Researcher: The target is a cupin from Pseudomonadota.

Target sequence: MTTSKTLAALLLASGICASAHAQHPPAAGAHAAGAGSAHGQPAAPMAEVKALMTKQLADYPGKEATLLEVDYPPGAVDPVHRHDAHAFVYVLEGTIVMGLRGSEPVTLTAGQTFYEGPNDVHTIGHNASQTKPAKFVVLLLKNSGSPVLTPVE

Starting minibinder: SNKKKTHKEEENGNTLKIIEEELDDGKVRVLFFLFASDGTIRMFAVILPPDIAKEKVEEVLDVFRAGNLSVKEIVERMQAIMEEGLKYAN

In silico complex, binder last:
């Protein structure tokens, strides 16, 4: 019953604002196909994680490094997850909020970093903006063959 | 703590995992993970009224189980389903 799940607050920042502010762009004289709807209309936000490369680390037997790119559309909210890995985040674009269980969340912009380890649970991960995308990379150092991320609970 | 319901489906090398958690106020937090056959992951979290959560989760499962869609099409259909569901998120 600690509904402290500022989860509602988190989802308010991402989900509700996105849907509440789906405004149509102004009607221009050139009403081409999808003119109004092609601009400014938020889509349902799904984070996308792509592996850019994976390298076996010969000098560290049984270990590999995986470099990920993560794209947060406006309003994206990550589900709770964990990594059986050391994860090093570097923000490329936009503004994100990151938080681990038991710690205060932090807001990060381009050039800033974040770390989460194999014993951490990633409880807060979202785009801070309802209107602008964000992008970051993650270097995972992990056992060879271990998954990129694991759902929690 | 809260009651949870987990769905896991596999089709054409894709894995869909959905976790529903009933919150203290009676709403449902829904976590979506799509582990695509091309190695990408798409994921999303939302809080919805319980009847809407049930409906939208079943719609997503039906799209996935059809087994005749590309990853891009699955994602597009899931986004459309969730966009409709978001109209009910307060």
């Amino acid at each position: 019953m600690t509904t402290s799940k500022t989860l509602a607050a988190l989802l308010l920042a991402s989900g509700i604002c996105a849907s509440a502010h789906a405004q149509h762009p102004p009607a221009a004289g050139a009403h081409a196909a999808g003119a109004g709807s092609a601009h400014g209309q938020p889509a349902a936000p799904m984070a996308e994680v792509k592996a850019l490369m994976t390298k076996q680390l010969a000098d560290y037997p049984g270990k590999e490094a995986t470099l990920l790119e993560v794209d947060y559309p406006p309003g994206a909210v990550d589900p709770v997850h964990r990594h059986d890995a050391h994860a090093f985040v570097y923000v490329l674009e936009g503004t994100i909020v990151m938080g681990l269980r038991g710690s205060e969340p932090v807001t990060l912009t381009a050039g800033q970093t974040f770390y989460e380890g194999p014993n951490d649970v990633h409880t807060i991960g979202h785009n801070a903006s309802q209107t602008k995308p964000a992008k970051f990379v993650v270097l995972l150092l992990k056992n060879s063959g271990s998954p990129v991320l694991t759902p929690v609970e | 703590s809260n009651k949870k319901k987990t769905h896991k489906e596999e089709e054409n090398g894709n894995t869909l995992k959905i976790i529903e958690e009933e919150l203290d106020d009676g709403k449902v937090r829904v976590l979506f993970f799509l582990f695509a056959s091309d190695g990408t992951i798409r994921m999303f979290a939302v809080i919805l009224p319980p009847d809407i959560a049930k409906e939208k989760v079943e719609e997503v499962l039906d799209v996935f189980r059809a087994g005749n869609l590309s990853v891009k099409e699955i994602v597009e259909r899931m986004q459309a389903i969730m966009e409709e569901g978001l109209k009910y998120a307060n």

Modeller: All structures and binding effects here are computed predictions, not measurements.

Researcher: Would the p.Met43Trp plus p.Phe44Ile variant hurt the binder's grip? Binder Met43 pairs backbones with target Ala47 and touches Asp78, Pro79 and Leu149; binder Phe44 rests on target Pro45 and Met46.

Modeller: Yes, predicted binding weakens greatly, and no reliable pose emerges. Tryptophan may be too bulky, or isoleucine too short; their effects aren't separated.

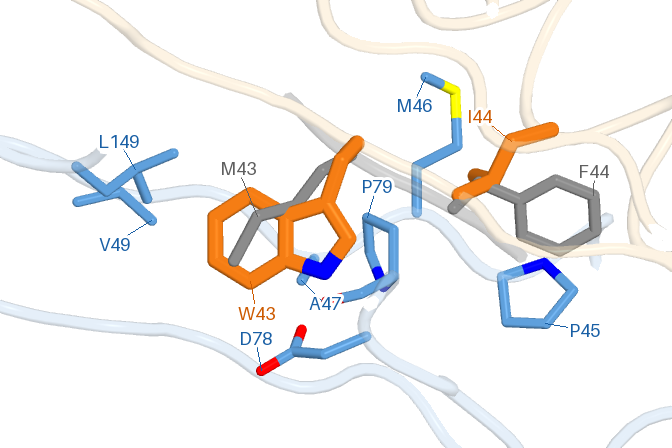
Substitutions p.Met43Trp and p.Phe44Ile on the earlier pose, with old side chains gray, new ones orange, and target residues including Met46 and Pro79 blue. Throughout, dashed lines are the polar contacts of just the one model drawn; the text follows the consensus of the predictions, so the two can differ.

Researcher: If p.Asp24Gly and p.Arg42Gly were made, would binding suffer? The binder's loop residue Asp24 grazes target Thr2, while its Arg42 forms a salt bridge with target Glu48.

Modeller: Yes, predicted binding suffers badly, leaving the pose uncertain. Losing the charge pair and putting flexible glycine in a strand are plausible causes, though neither substitution is tested alone.

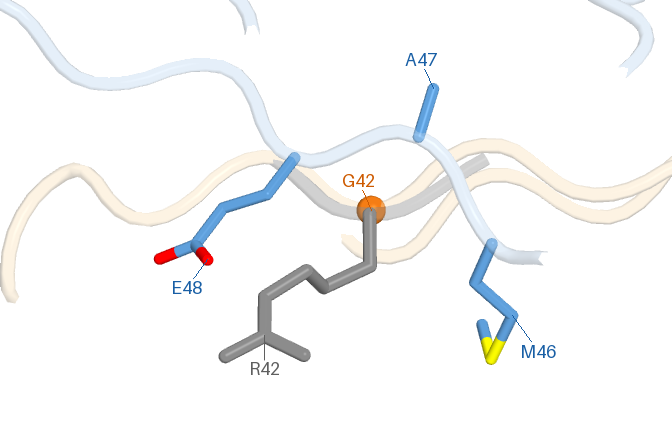
Substitution p.Arg42Gly on the earlier pose, beside target Met46, Ala47 and Glu48.

Researcher: Up, down, or flat: binding after p.Met43Phe and p.Gln79Glu? Binder Met43 lies against target Pro79 and Leu149; binder Gln79, in the second helix, touches target Met46 and hydrogen-bonds to target Ala44's backbone.

Modeller: Far down in the prediction, with no dependable placement. A rigid ring may not fit where methionine bends, and charged glutamate cannot donate a hydrogen bond as glutamine can. Either could matter.

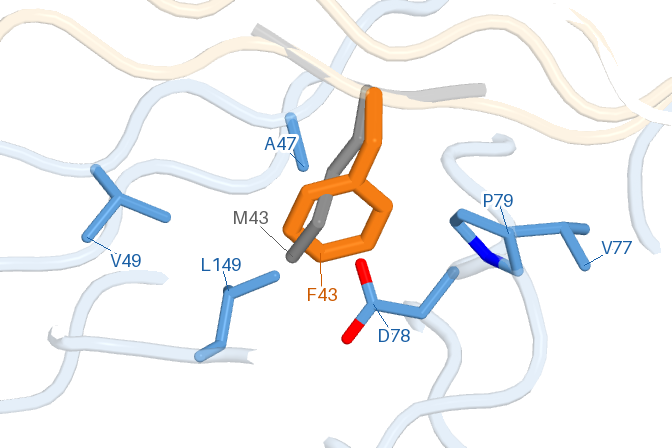
Substitution p.Met43Phe on the earlier pose, among target Asp78, Pro79 and Leu149.

Researcher: Rate p.Thr40Tyr: helps, hurts, or neutral? Thr40, on the binder's fourth strand, leans on target Lys50.

Modeller: It hurts predicted binding. Tyrosine still meets Lys50, but the binder moves and its Ile41 stops packing against target Val49. The larger ring probably disturbs the neighbouring strand's fit.

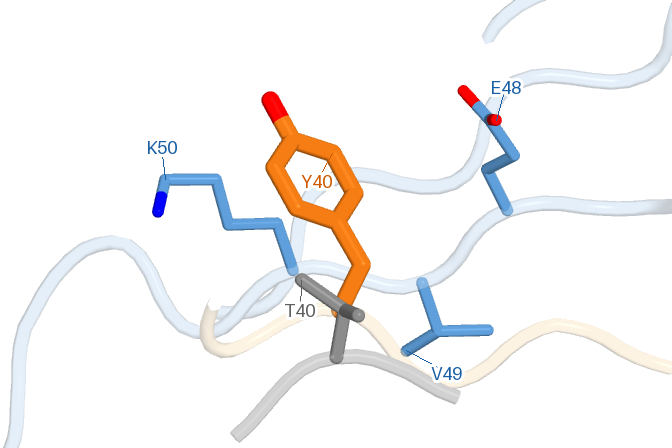
Substitution p.Thr40Tyr beside target Glu48, Val49 and Lys50.

Researcher: Assess whether p.Leu31Ile damages binding. Leu31, on the binder's third strand, contacts target Pro79.

Modeller: It does; predicted binding falls sharply. Isoleucine keeps that contact, but the binder repositions and its Ala45 loses packing and backbone bonding with target Val77. New contacts with target Met46 and Ala43 don't compensate. Branching close to the backbone may force the move.

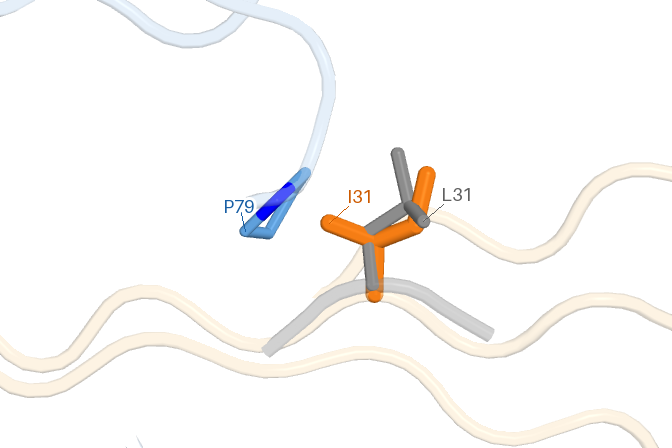
Substitution p.Leu31Ile by target Pro79, with the old binder overlaid on the new pose.

Researcher: Would p.Phe33Met hurt the binder's grip? Phe33, on the same strand, sits against target Pro79, Leu149 and Pro151.

Modeller: Yes, modelled binding is much weaker, with no trustworthy arrangement. Methionine is hydrophobic too, so this patch probably needs the flat aromatic face, which stacks well against prolines.

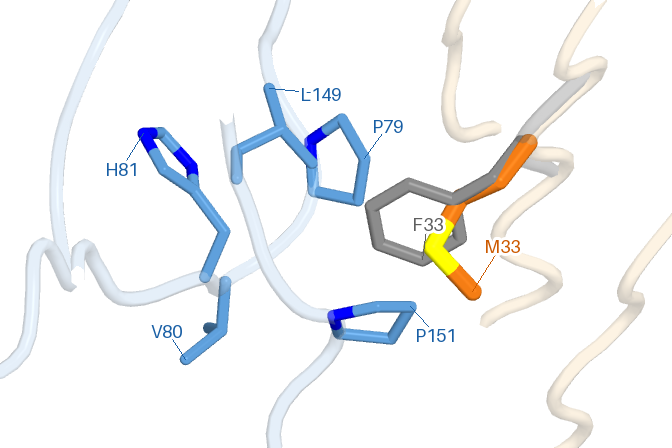
Substitution p.Phe33Met on the earlier pose, near target Pro79, Leu149 and Pro151.

Researcher: If p.Gly39Phe were made, would binding suffer? Binder Gly39, early in the fourth strand, only brushes target Val49.

Modeller: Yes, severely in the prediction, which finds no convincing pose. That faint contact doesn't explain it; the binder's own fold may need glycine here.

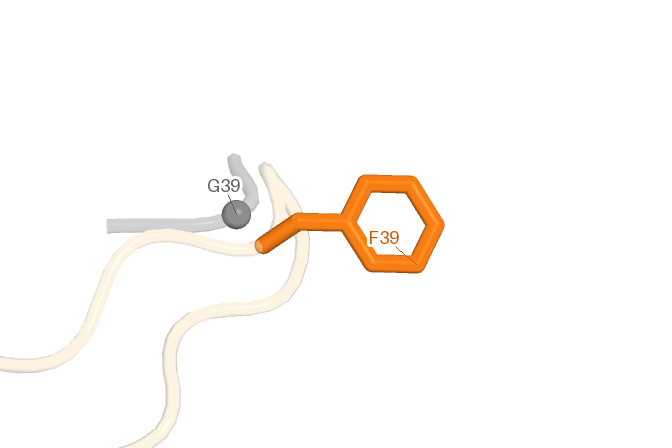
Substitution p.Gly39Phe on the earlier pose, with no target residue near enough to draw.

Researcher: Up, down, or flat: binding after p.Asp24Pro? Binder Asp24 has just its glancing contact with target Thr2.

Modeller: Predicted binding is about flat, so the start remains the working design. The pose moves, and proline makes no lasting target contact. This tolerance suggests, without proving, that p.Arg42Gly drives the earlier paired loss.

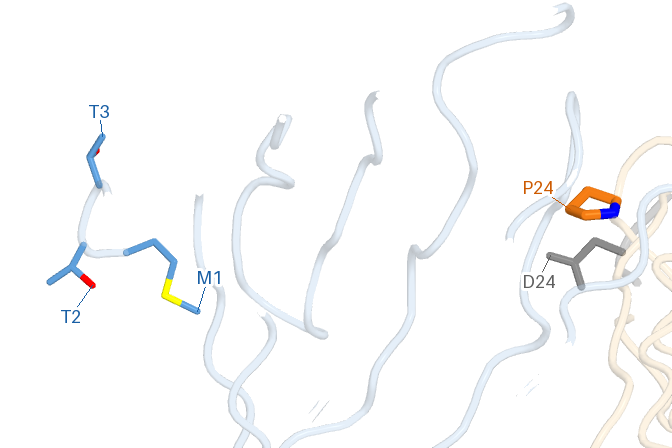
Substitution p.Asp24Pro near target Met1, Thr2 and Thr3.

Researcher: Rate p.Ala45Gly: helps, hurts, or neutral? Binder Ala45 pairs backbones with target Val77 and nestles against it and target Pro79.

Modeller: It hurts predicted binding greatly. The binder shifts, and glycine scarcely reaches Val77. Alanine's methyl group likely supplies packing while restraining the strand for hydrogen bonding.

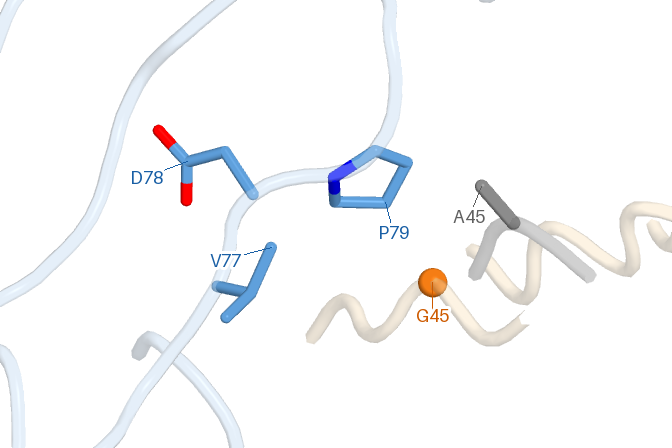
Substitution p.Ala45Gly beside target Val77, Asp78 and Pro79.

Researcher: Assess whether p.Phe44Val damages binding. Binder Phe44 covers target Pro45 and Met46.

Modeller: It does; computed binding drops steeply, and the pose is unresolved. Valine, like isoleucine earlier, may be too short to reach this target loop.

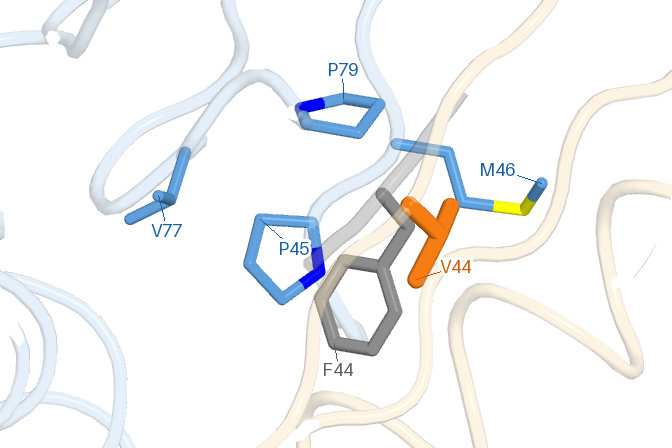
Substitution p.Phe44Val on the earlier pose, near target Pro45, Met46 and Val77.

Researcher: Would p.Phe33Glu with p.Ile47Met hurt the binder's grip? Binder Phe33 meets target Pro79, Leu149 and Pro151; binder Ile47 has no consistent target partner.

Modeller: Yes, expected binding is far weaker, without a credible pose. Burying a charge in that hydrophobic patch is probably costly, although p.Ile47Met may contribute.

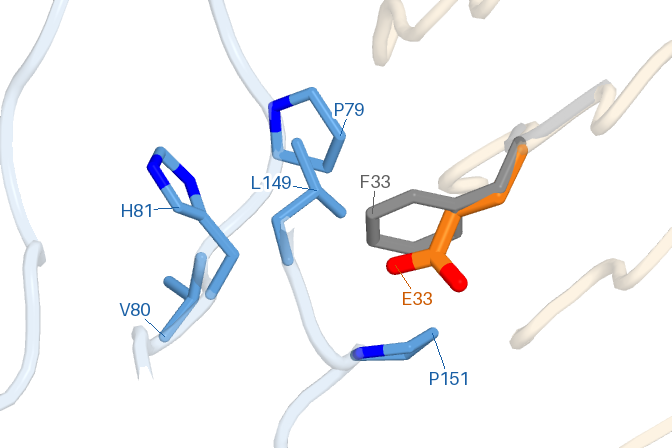
Substitution p.Phe33Glu on the earlier pose, facing target Pro79, Leu149 and Pro151.

Researcher: If p.Phe44Arg were made, would binding suffer? It replaces the binder ring lying on target Pro45 and Met46.

Modeller: No, predicted binding actually improves greatly, and this becomes the working design. Arginine keeps those partners, reaches target Ala44 and Val77, and hydrogen-bonds to the backbones of target Pro45 and Gly75. Its long stem likely preserves packing while its tip satisfies loop carbonyls. As the pose adjusts, binder Gln79 switches its hydrogen bond to target Met46, which binder Arg42 and Met82 now touch, while binder Met43 and Ala45 lose some packing.

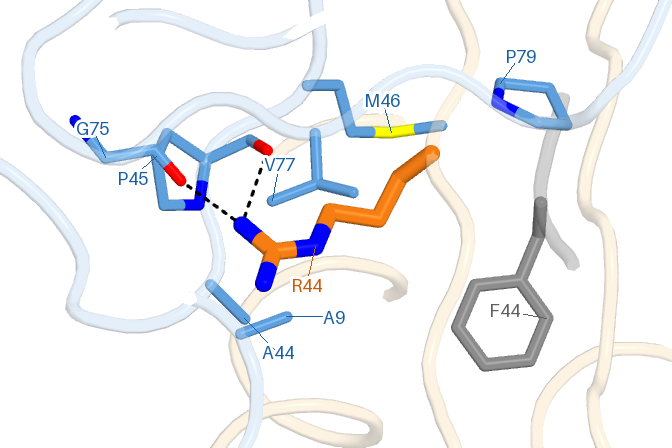
Substitution p.Phe44Arg among target Ala44, Pro45, Met46, Gly75 and Val77.

Researcher: Up, down, or flat: binding after p.Phe35Tyr and p.Gln79Phe? Binder Phe35 contacts target Leu149 and Pro151; binder Gln79 now touches target Pro42, Pro45 and Met46, bonding to Met46's backbone.

Modeller: Predicted binding is far down from the working design, with no clear placement. Phenylalanine cannot make glutamine's hydrogen bond, and tyrosine's hydroxyl may sit poorly in a nonpolar patch. Either could be responsible.

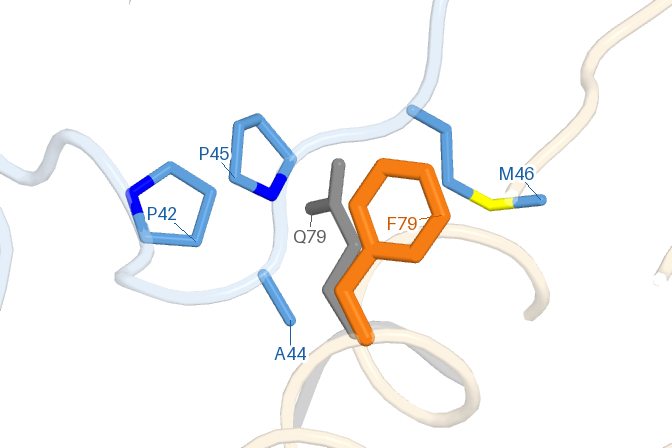
Substitution p.Gln79Phe on the earlier pose, near target Pro42, Pro45 and Met46.

Researcher: Rate p.Leu31Val with p.Glu83Asp: helps, hurts, or neutral? Binder Leu31 touches target Pro79, and Glu83, on the binder's second helix, touches target Ala43.

Modeller: The pair hurts modelled binding badly. Both contacts survive, but the binder moves and its Arg44 loses its hydrogen bonds to target Pro45 and Gly75. Valine branches like isoleucine and may misalign the sheet, though the shorter aspartate could also matter.

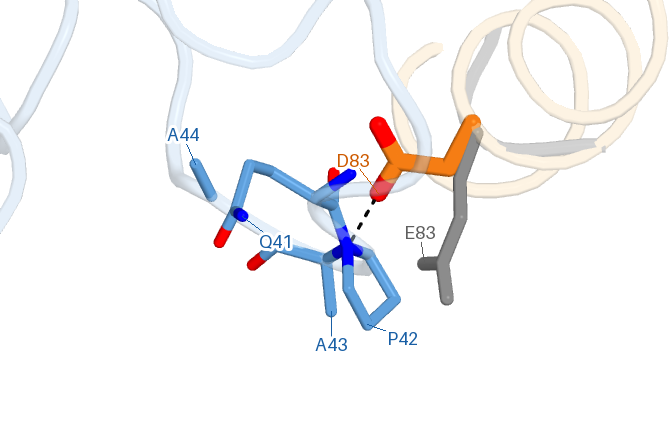
Substitution p.Glu83Asp near target Pro42, Ala43 and Ala44, with the old binder overlaid on the new pose.

Researcher: Assess whether p.Leu31Gly with p.Lys87Trp damages binding. Binder Leu31 rests on target Pro79; Lys87, late in the binder's second helix, contacts target Ala28.

Modeller: It doesn't; predicted binding improves, and both substitutions join the working design. Glycine only skims target Pro79, while tryptophan lies against target Pro25. In the shifted pose, binder Ile19 and Arg29 reach target Pro151 and Val80 respectively, although binder Ile41 leaves target Val148 and binder Lys4 nears the like-charged target Arg101. Tryptophan stacking on proline may help, or glycine may let the sheet settle; neither earns the credit alone.

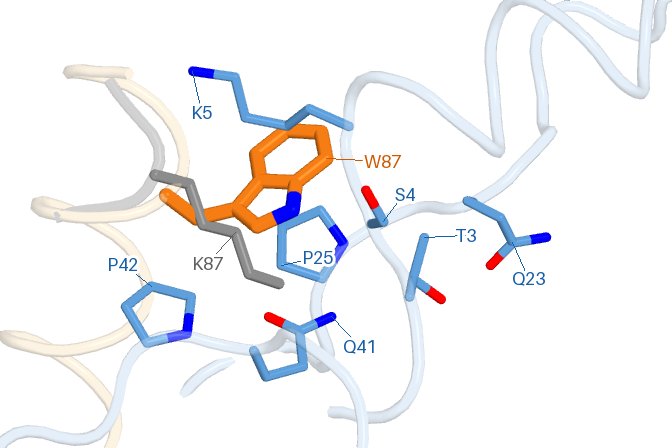
Substitution p.Lys87Trp near target Gln23 and Pro25, with the old binder overlaid on the new pose.

Researcher: Would p.Met82Tyr hurt the binder's grip? Met82, on the same helix, touches target Met46.

Modeller: No, binding is predicted to hold about steady, so the working design keeps methionine. Tyrosine retains that contact and hydrogen-bonds to target Ala44's backbone. Packing appears at target Glu48 and Val148, and the like charges separate. These contacts don't explain the lack of gain.

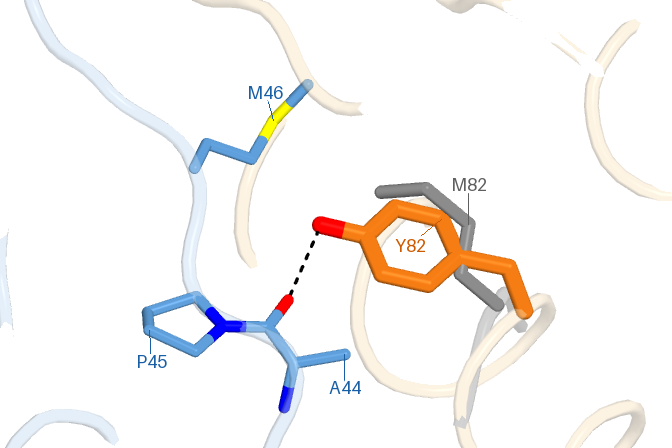
Substitution p.Met82Tyr beside target Ala44, Pro45 and Met46.

Researcher: Which design ranks best overall?

Modeller: The one carrying p.Leu31Gly, p.Phe44Arg and p.Lys87Trp. It has a confidently modelled interface and is predicted to bind far better than the start.

Its sequence: SNKKKTHKEEENGNTLKIIEEELDDGKVRVGFFLFASDGTIRMRAVILPPDIAKEKVEEVLDVFRAGNLSVKEIVERMQAIMEEGLWYAN

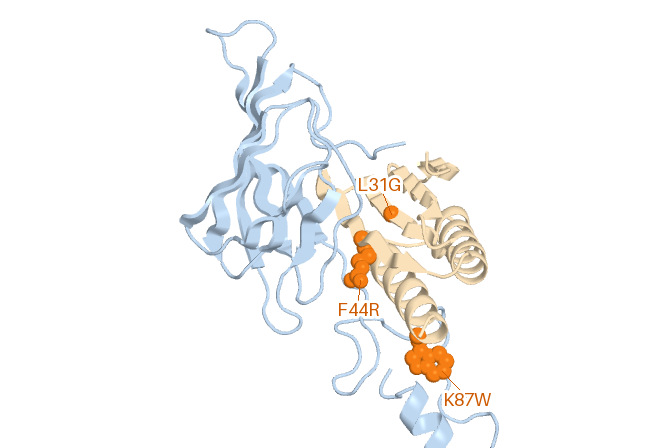
The whole final complex, with the target pale blue, the binder pale orange and side chains differing from the start as orange spheres.

Researcher: What does this target want from a binder?

Modeller: The predictions favor a binder strand whose Ile41, Met43 and Ala45 pair backbones with target Val49, Ala47 and Val77. Along it, they favor arginine at 44, long enough to pack against the target's loops and donate hydrogen bonds to them, and probably Arg42 opposite target Glu48. Alongside, binder Phe33 supplies an aromatic face for target Pro79, Leu149 and Pro151, supported by binder Phe35. The binder's helix surrounds target Met46 with Met78, Met82 and the hydrogen-bonding Gln79. Binder Gly31 and Trp87 are favored as a pair.

On the binder, the predictions argue against short or beta-branched residues at 44, beta-branching at 31, losing the ring at 33, large rings at 39 or 40, and glycine at 45. Aromatics at 43 and replacements for Gln79 also look unfavorable, though that evidence comes only from paired substitutions.